An arginine sits between a proline and a glycine in a loop of the target, a DUF1830 domain-containing protein. Beside this loop, strand and helix side chains form a hydrophobic patch edged with acidic residues. The binder, an antibody Fv, spans both features. All structures and binding effects here are computed rather than measured, and they may be mistaken.

Target sequence: MDLELSYKRYQLDIPRGIWQEFFAQLTDEHRGRLITVKQLDQELGDFNVLCQKPLFSITYDQPDHSNDLMVTVNRFLGTREAVYAHRIVSPQAVSIVTDEDGAIQSCTITDEDYAQTVISFQFQRLSPPGGF

Starting design: VH: QVQLQQSGAELVKPGASVKLSCKASGYTFTSGDMQWVKQRPGQGLEWIGEIDAGNGRINYNQKFKGKATLTVDTSSSTAYMQLSSLTSEDSAVYYCANLLSAKMYWGQGTTLTVSS VL: DVVMTQTPLSLPVSLGDQASISCRSSQSLRRFRLLYLLHWYLQKPGQSPKLLIYKASDRASGVPDRFSGSGSGTDFTLKISRVEAEDLGVYFCSQYLLSTWTFGGGTKLEIK

In silico complex, binder last:
């Protein structure tokens, strides 16, 4: 007898060739959603860079420009002003964890020094942007 | 302008191995994902696998694990696919295709004929 | 294990006709919409495939505006408003999902 609820998670690698489009779509879908950004470093340990801040944007610039990924947040939910940006230089890999319906739980970016930046998405039900 | 130039046609005997090449130009090679695709005469397209040119990670179609081996040489902007233990079922046109900025750019194809 | 089913397998037309080609995914691409890449290609005899449409509806550079893509979820359509002789060949859809590229079986656009 299987009484356990099916609460399955998937880890998916995001191909380099779609990072710019992937993060643009992720931003459009999740703007205003609370995120926590954690840095994982083998030597310095784990620490929070941002805790429970509303997502403003995640953008990737391709290698023929800056080759970096920028995570930008607002100070408060409902403001239009970006307050803080976290820059990841020379990202080498991007993976995500989703639930069985494909809803994102976290995004991990590994840089050229093998340090990891983990963006955790707080679960919530948001109204579509631009309600009436 | 993105261009993928594939190696020339190959005629090989069953049981041999072959290494096909795909030389890229017109973009930063390490920013793309190189795909390999098989097309047998009069048939559709069959995905073999992909290799991330920036970090070397590979995903294979399970059907081609053990048959195909994907590599890249970033110094020459060239991707390679080795096919082993060739049989007549491996006779096909093989394409490389680069996933870049959500678009797909195709090489001209390499015809492989496996004949005794 | 996503399967892409194209219909029809053969589409005979007269020049100047409208043409419509369907591609159906075995899984909803809306479910994984942040990850889906749906492409349409044309392969002319003796040539490699050429990209026509990416992200389901965006035309690739140099593709005439008589080509349009639409759809979401499991059902996608390529339309050609007025078929020209240069449009003849085999059309494929493809999609990327779960770290896998999957191709449709193809639709041959040919003269009646």
């Amino acid at each position: 007898m299987d009484l356990e609820l099916s609460y399955k998670r998937y880890q998916l690698d995001i191909p380099r060739g779609i990072w710019q489009e992937f993060f643009a779509q992720l931003t459009d879908e999740h703007r205003g959603r609370l995120i926590t950004v954690k840095q994982l470093d083998q030597e310095l340990g784990d620490f929070n860079v941002l805790c429970q801040k509303p997502l403003f944007s995640i953008t990737y610039d391709q290698p023929d420009h800056s080759n970096d990924l920028m995570v930008t947040v607002n100070r408060f939910l409902g403001t239009r002003e970006a307050v803080y940006a976290h820059r990841i230089v020379s990202p080498q890999a991007v993976s995500i964890v989703t639930d069985e319906d494909g809803a994102i739980q976290s995004c991990t970016i590994t840089d050229e020094d093998y340090a990891q930046t983990v963006i955790s998405f707080q679960f919530q039900r948001l109204s579509p942007p631009g309600g009436f | 302008q993105v261009q993928l130039q594939q190696s020339g046609a190959e005629l090989v005997k069953p049981g041999a191995s072959v290494k096909l090449s795909c030389k890229a130009s017109g973009y930063t090679f390490t920013s793309g994902d190189m795909q390999w695709v098989k097309q047998r005469p009069g048939q559709g397209l069959e995905w073999i696998g992909e290799i991330d040119a920036g970090n070397g990670r590979i995903n294979y179609n399970q059907k081609f694990k053990g048959k195909a081996t994907l590599t890249v040489d970033t110094s020459s902007s060239t991707a390679y696919m080795q096919l082993s233990s060739l049989t007549s079922e491996d006779s096909a046109v093989y394409y490389c295709a680069n996933l870049l900025s959500a678009k797909m750019y195709w090489g001209q194809g390499t015809t492989l004929t496996v004949s005794s | 294990d996503v399967v892409m089913t194209q219909t029809p397998l053969s589409l005979p037309v007269s020049l100047g006709d409208q043409a419509s080609i369907s591609c159906r995914s075995s899984q909803s691409l809306r479910r994984f919409r942040l990850l889906y890449l749906l492409h349409w290609y044309l392969q002319k005899p003796g040539q490699s495939p050429k990209l026509l449409i990416y992200k389901a509806s965006d035309r690739a550079s140099g593709v005439p505006d008589r080509f349009s893509g639409s759809g979401s979820g499991t059902d996608f359509t390529l339309k050609i408003s007025r078929v020209e002789a240069e449009d003849l060949g085999v059309y494929f859809c493809s999609q990327y999902l779960l770290s896998t590229w999957t191709f449709g079986g193809g639709t041959k656009l040919e003269i009646k």

Numbering runs sequentially along each chain, not by an antibody scheme. Binder residues are marked heavy or light, and unmarked residues belong to the target. At the start, the heavy chain surrounds the P15–R16–G17 loop, while light CDR1 lies across the patch formed by L12, I14, I18, F22, L26 and I96.

The first variant is heavy S101H, in CDR3, where the serine hydrogen-bonds to Q62 and pairs its backbone with that of G17. Predicted affinity improves after this mutation, and it is carried forward. The histidine keeps those bonds, rests against Q62 and adds a hydrogen bond to E21. Elsewhere, light F32 gains contact with L12 and light K55 loses its salt bridge to E21. The larger polar side chain probably helps by spanning Q62 and E21.

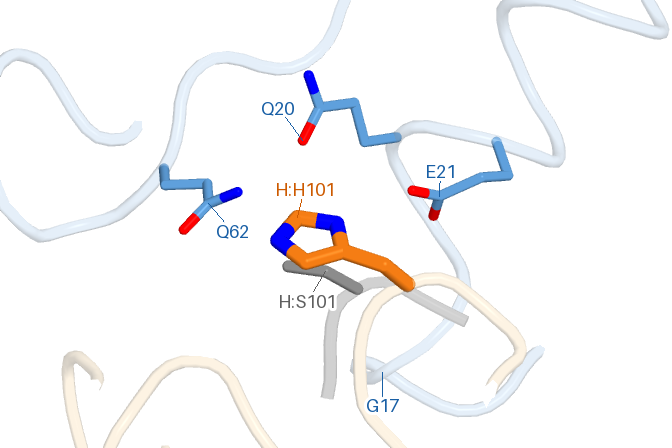
Heavy S101H, with the old side chain in gray, the new one in orange and target G17, Q20, E21 and Q62 in blue. These views use one predicted model apiece and draw its polar contacts as dashes; the discussion ignores those that don't recur across predictions.

Light L98G removes a CDR3 side chain that only grazes L12. The variant is predicted to hold the target about as well as the best design so far, and it is not kept. The glycine makes marginal contact with L12 and D13, and the leucine seems to contribute little.

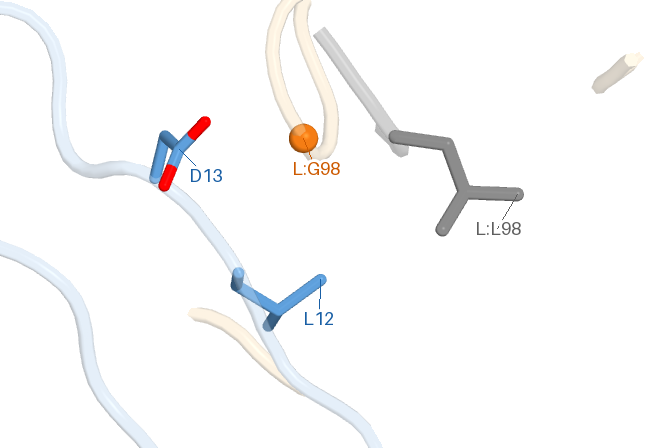
Light L98G beside target L12 and D13.

Heavy L99S replaces a CDR3 leucine that lies against P15, G17 and I18. Modelled affinity is compromised, so the leucine stays. Serine merely brushes G17, and the backbone bond from heavy A102 to G17 disappears, although heavy T28 and light L97 gain contacts. A small polar group probably cannot replace the nonpolar cover over P15 and I18.

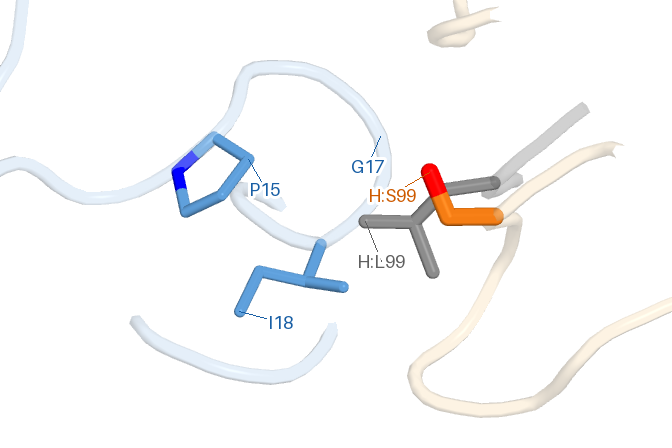
Heavy L99S with target P15, G17 and I18.

Heavy I58T + light R31V changes a CDR2 isoleucine with no persistent target contact and a CDR1 arginine that, at this stage, leans on Y10 and hydrogen-bonds to it. The pair is expected to improve binding, and both mutations join the best design so far. The valine nestles among Y10, L12 and E100, with its backbone bonded to T98, while the threonine stays off the target. Light R30 gains a salt bridge to D101, light F32 reaches I18 and heavy T28 bonds to D64. A compact nonpolar residue plausibly suits this edge of the patch, but neither mutation is tested alone.

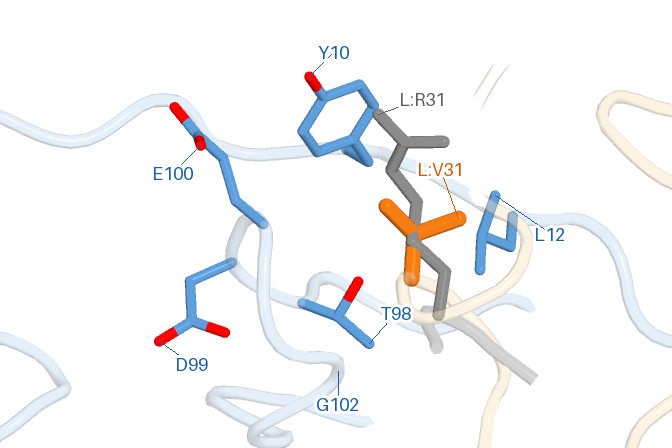
Light R31V among target Y10, L12, T98 and E100.

In light L34S + light L97M, the first leucine, in CDR1, covers helix residues F22, Q25, L26 and E29, while the second, in CDR3, scarcely reaches L12. Were the binder to take on both, the predicted result would be a large loss of binding, so neither is adopted. The serine hydrogen-bonds to Q25 and E29, and the methionine remains peripheral. Light F32 shifts toward the helix, and heavy D33 loses its packing against P15 and R16. The new polar bonds may be a poor exchange for hydrophobic contact with F22 and L26, though the methionine could share the blame.

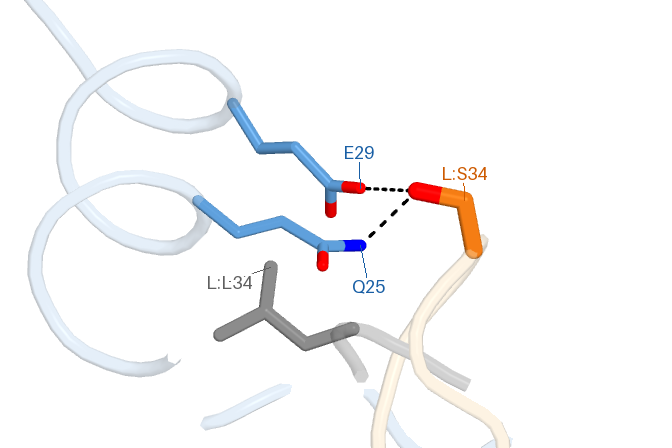
Light L34S with target Q25 and E29, the old binder superimposed on the new pose.

Light F32E + light S99Q replaces a CDR1 ring seated among L12, I14, I18, F22 and I96, along with a CDR3 serine that skims D13. Computed binding comes out weaker than for the best design so far, and the pair is dropped. The glutamate lies elsewhere, against L26 and I104, with hydrogen bonds to H30 and the backbones of G102 and I104. The glutamine meets D13, and the salt bridge from light R30 to D101 is lost. Removing the ring from its hydrophobic seat is the likely cost, although the two effects are not separated.

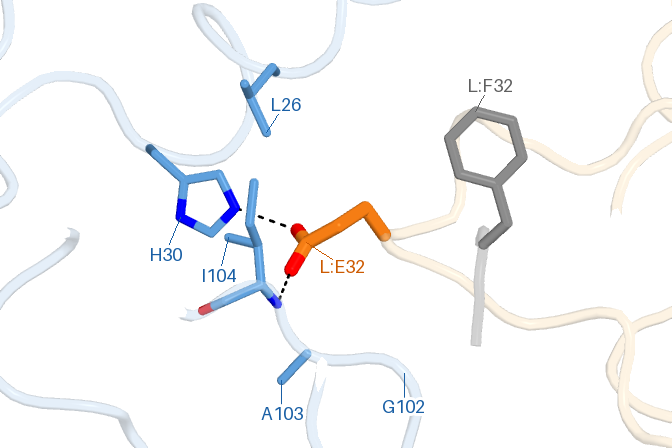
Light F32E with target L26, H30, G102 and I104, the old binder overlaid on the new pose.

Heavy T30I + light F32V alters the same ring together with a heavy CDR1 threonine that touches P63. Predicted affinity is reduced, and both original residues remain. The isoleucine still meets P63, but the valine finds no lasting contact, and neighbouring light V31 and light R33 lose hydrogen bonds to T98 and D101, respectively. This suggests that light position 32 needs reach as well as hydrophobicity, with the caveat that the heavy mutation may also matter.

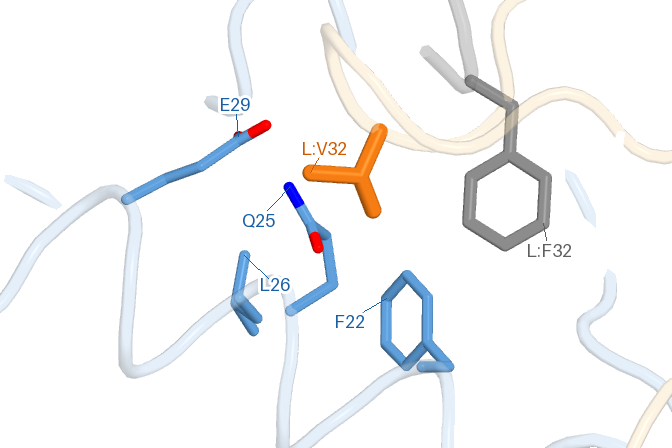
Light F32V with target F22, Q25, L26 and E29, the old binder aligned to the new pose.

Heavy L100Y enlarges a CDR3 residue in glancing contact with G17. This variant is predicted to hold the target less well than the best design so far and is set aside. The tyrosine hydrogen-bonds to Q62, but light CDR1 loses its salt bridge to D101, its backbone bond to T98 and the contact of light F32 with I18. Accommodating the ring may disturb how the other chain sits.

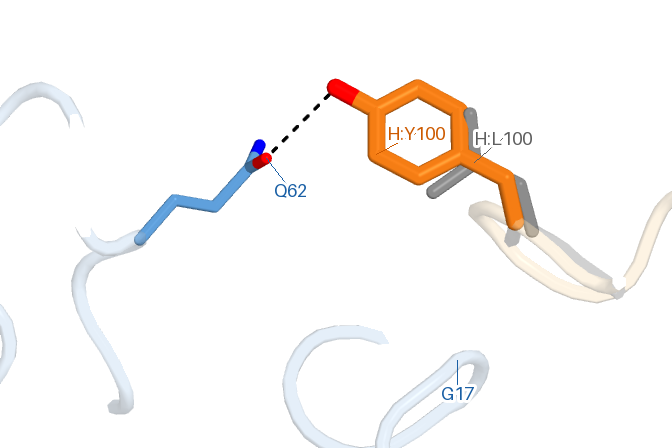
Heavy L100Y near target G17 and Q62.

Heavy D33L replaces a CDR1 aspartate that rests against P15 and R16 and hydrogen-bonds to the backbones of R16 and G17. Modelled affinity is essentially unaltered, and the mutation is not kept. Leucine retains only the contact with P15. Losing the hydrogen bonds may be offset by no longer having to strip water from a charged group.

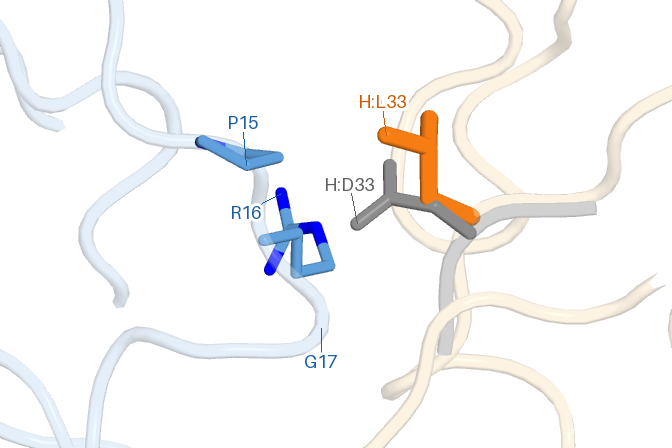
Heavy D33L at target P15, R16 and G17.

Heavy S31L + light R30F changes CDR1 in each chain. The serine touches P63, while the arginine forms the salt bridge to D101 and a backbone bond with G102. The pair is expected to weaken binding greatly and is discarded. Leucine only skirts R16, G17 and Y60, phenylalanine hardly engages E100, D101 and G102, and heavy T28 lets go of D64. Nonpolar side chains seem ill suited to these largely polar margins, but the loss cannot be divided between them.

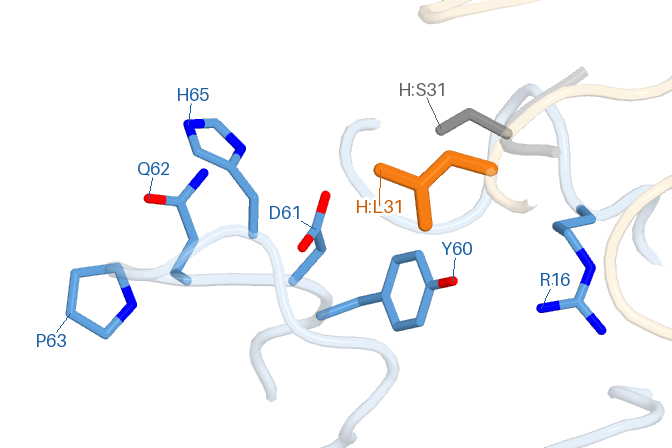
Heavy S31L with target R16, Y60, Q62 and P63.

Heavy D33N puts an amide in place of the carboxylate that lies against P15 and R16 and bonds to the loop backbone. The predicted result is an improvement in binding, and the mutation enters the best design so far. Asparagine makes the same contacts, so these alone do not explain the gain. It plausibly keeps the hydrogen bonds while avoiding the cost of burying a charge, whereas leucine gives up the bonds along with the charge.

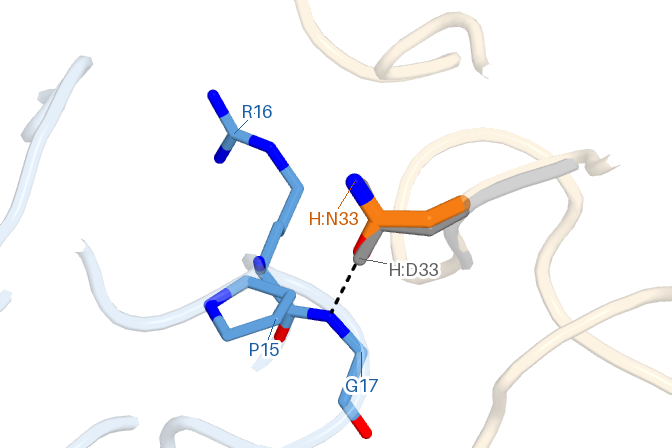
Heavy D33N beside target P15, R16 and G17.

Heavy N33F exchanges that asparagine, with its bonds to the R16 and G17 backbone, for an aromatic ring. Computed binding comes out far weaker than for the best design so far, so asparagine stays. The ring touches P15 and R16 but makes neither bond, and heavy N55 loses its bond to the Q92 backbone. Since leucine is tolerated without those loop bonds, the ring's bulk or shape probably adds to the penalty.

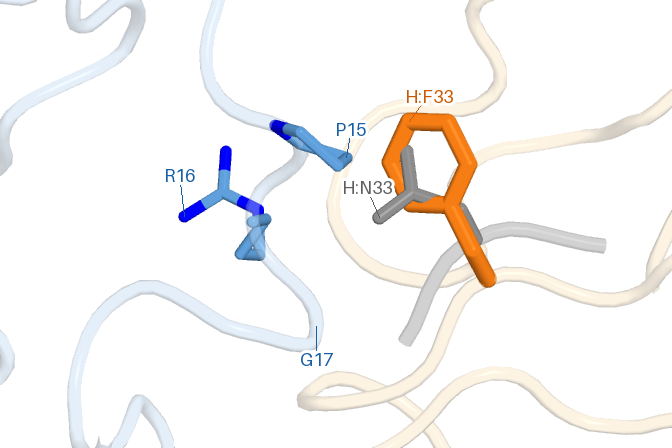
Heavy N33F with target P15, R16 and G17.

Light L34F places a ring where leucine covers F22, Q25, L26 and E29. Predicted affinity is about unchanged, and leucine is retained. Phenylalanine covers the same residues and extends to H30. This helix face appears to accept a larger hydrophobic group without rewarding it.

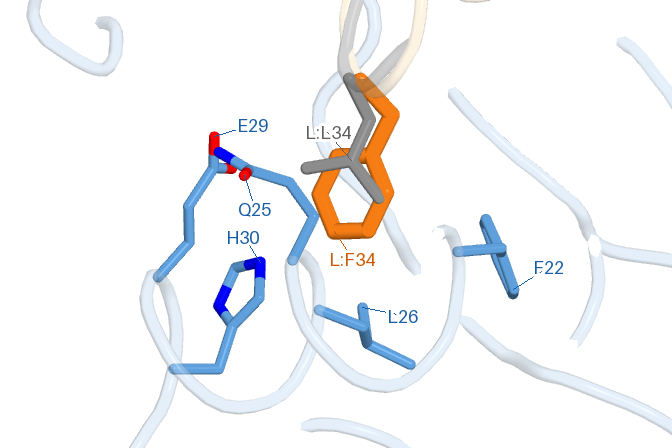
Light L34F along target F22, Q25, L26, E29 and H30.

Heavy S31N lengthens the polar side chain next to P63. The variant is predicted to bind about as well as the best design so far and is not carried forward. Asparagine meets Q62 and hydrogen-bonds to the side chain and backbone of D64. Heavy CDR3 gains contacts with G17 and Q20, but light V31 loses T98 and E100, so gains and losses may cancel.

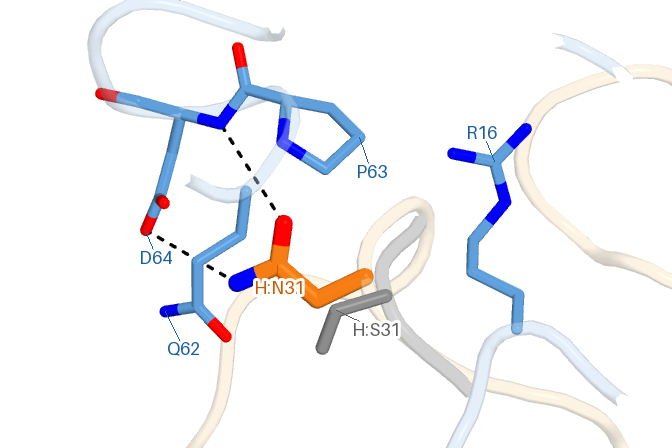
Heavy S31N near target R16, Q62, P63 and D64.

Heavy G32P + light L34T changes a CDR1 glycine that just reaches G17 and the leucine lying over F22, Q25, L26 and E29. Modelled affinity is severely compromised, and neither mutation is kept. Proline makes no stable contact, threonine offers only a hydrogen bond to Q25, and heavy N33 loses its hold on P15 and the R16 backbone. A small polar residue at light position 34 again accompanies a large loss, though proline could also distort the heavy loop.

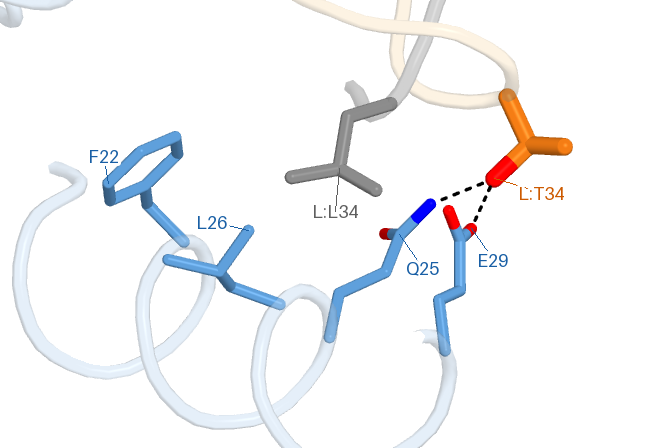
Light L34T with target F22, Q25, L26 and E29.

Heavy D52G removes the CDR2 aspartate that lies against R16 and forms a salt bridge with it. The mutation is expected to weaken binding sharply, so the aspartate remains. Glycine has no sustained contact with the target, and heavy N55 loses a hydrogen bond to Q92. The loss of the charge partner for R16 is the likeliest cause, perhaps compounded by a more flexible CDR2.

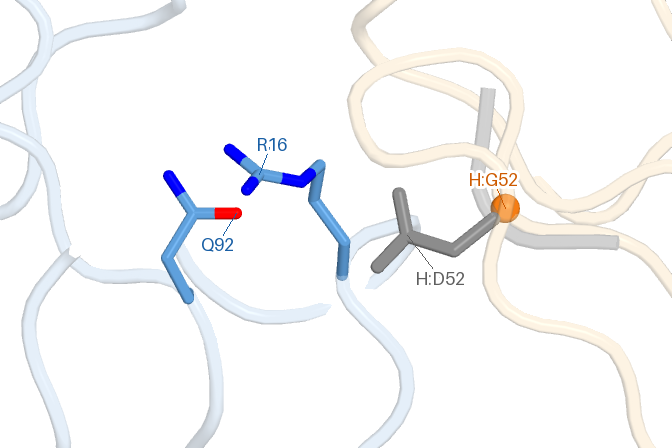
Heavy D52G with target R16 and Q92.

The best design overall carries heavy D33N + heavy I58T + heavy S101H + light R31V. It is predicted to bind far better than the starting design, and its interface is modelled with confidence.

Final design: VH: QVQLQQSGAELVKPGASVKLSCKASGYTFTSGNMQWVKQRPGQGLEWIGEIDAGNGRTNYNQKFKGKATLTVDTSSSTAYMQLSSLTSEDSAVYYCANLLHAKMYWGQGTTLTVSS VL: DVVMTQTPLSLPVSLGDQASISCRSSQSLRVFRLLYLLHWYLQKPGQSPKLLIYKASDRASGVPDRFSGSGSGTDFTLKISRVEAEDLGVYFCSQYLLSTWTFGGGTKLEIK

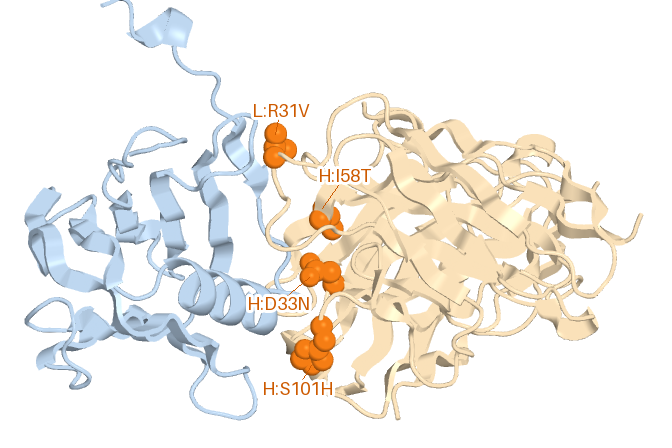
The whole final complex, with the target in pale blue, the binder in pale orange and the side chains that differ from the start as orange spheres.

Around the target's arginine loop, the predictions favor closely matched partners: an acidic side chain at heavy 52 for R16, a small neutral amide at heavy 33 for the loop backbone, leucine at heavy 99 over P15 and I18, and histidine at heavy 101 within reach of E21. On the hydrophobic patch they favor a large nonpolar ring at light 32, leucine or phenylalanine at light 34 and a compact valine at light 31, with arginine at light 30 facing D101 on the rim. These light-chain preferences are less certain because they rest mostly on paired mutations.

The predictions argue against leaving R16 without its charge partner, placing aromatic bulk at heavy 33 or heavy 100, and trading well-seated hydrophobic side chains for small or polar ones, even when the replacement makes new hydrogen bonds.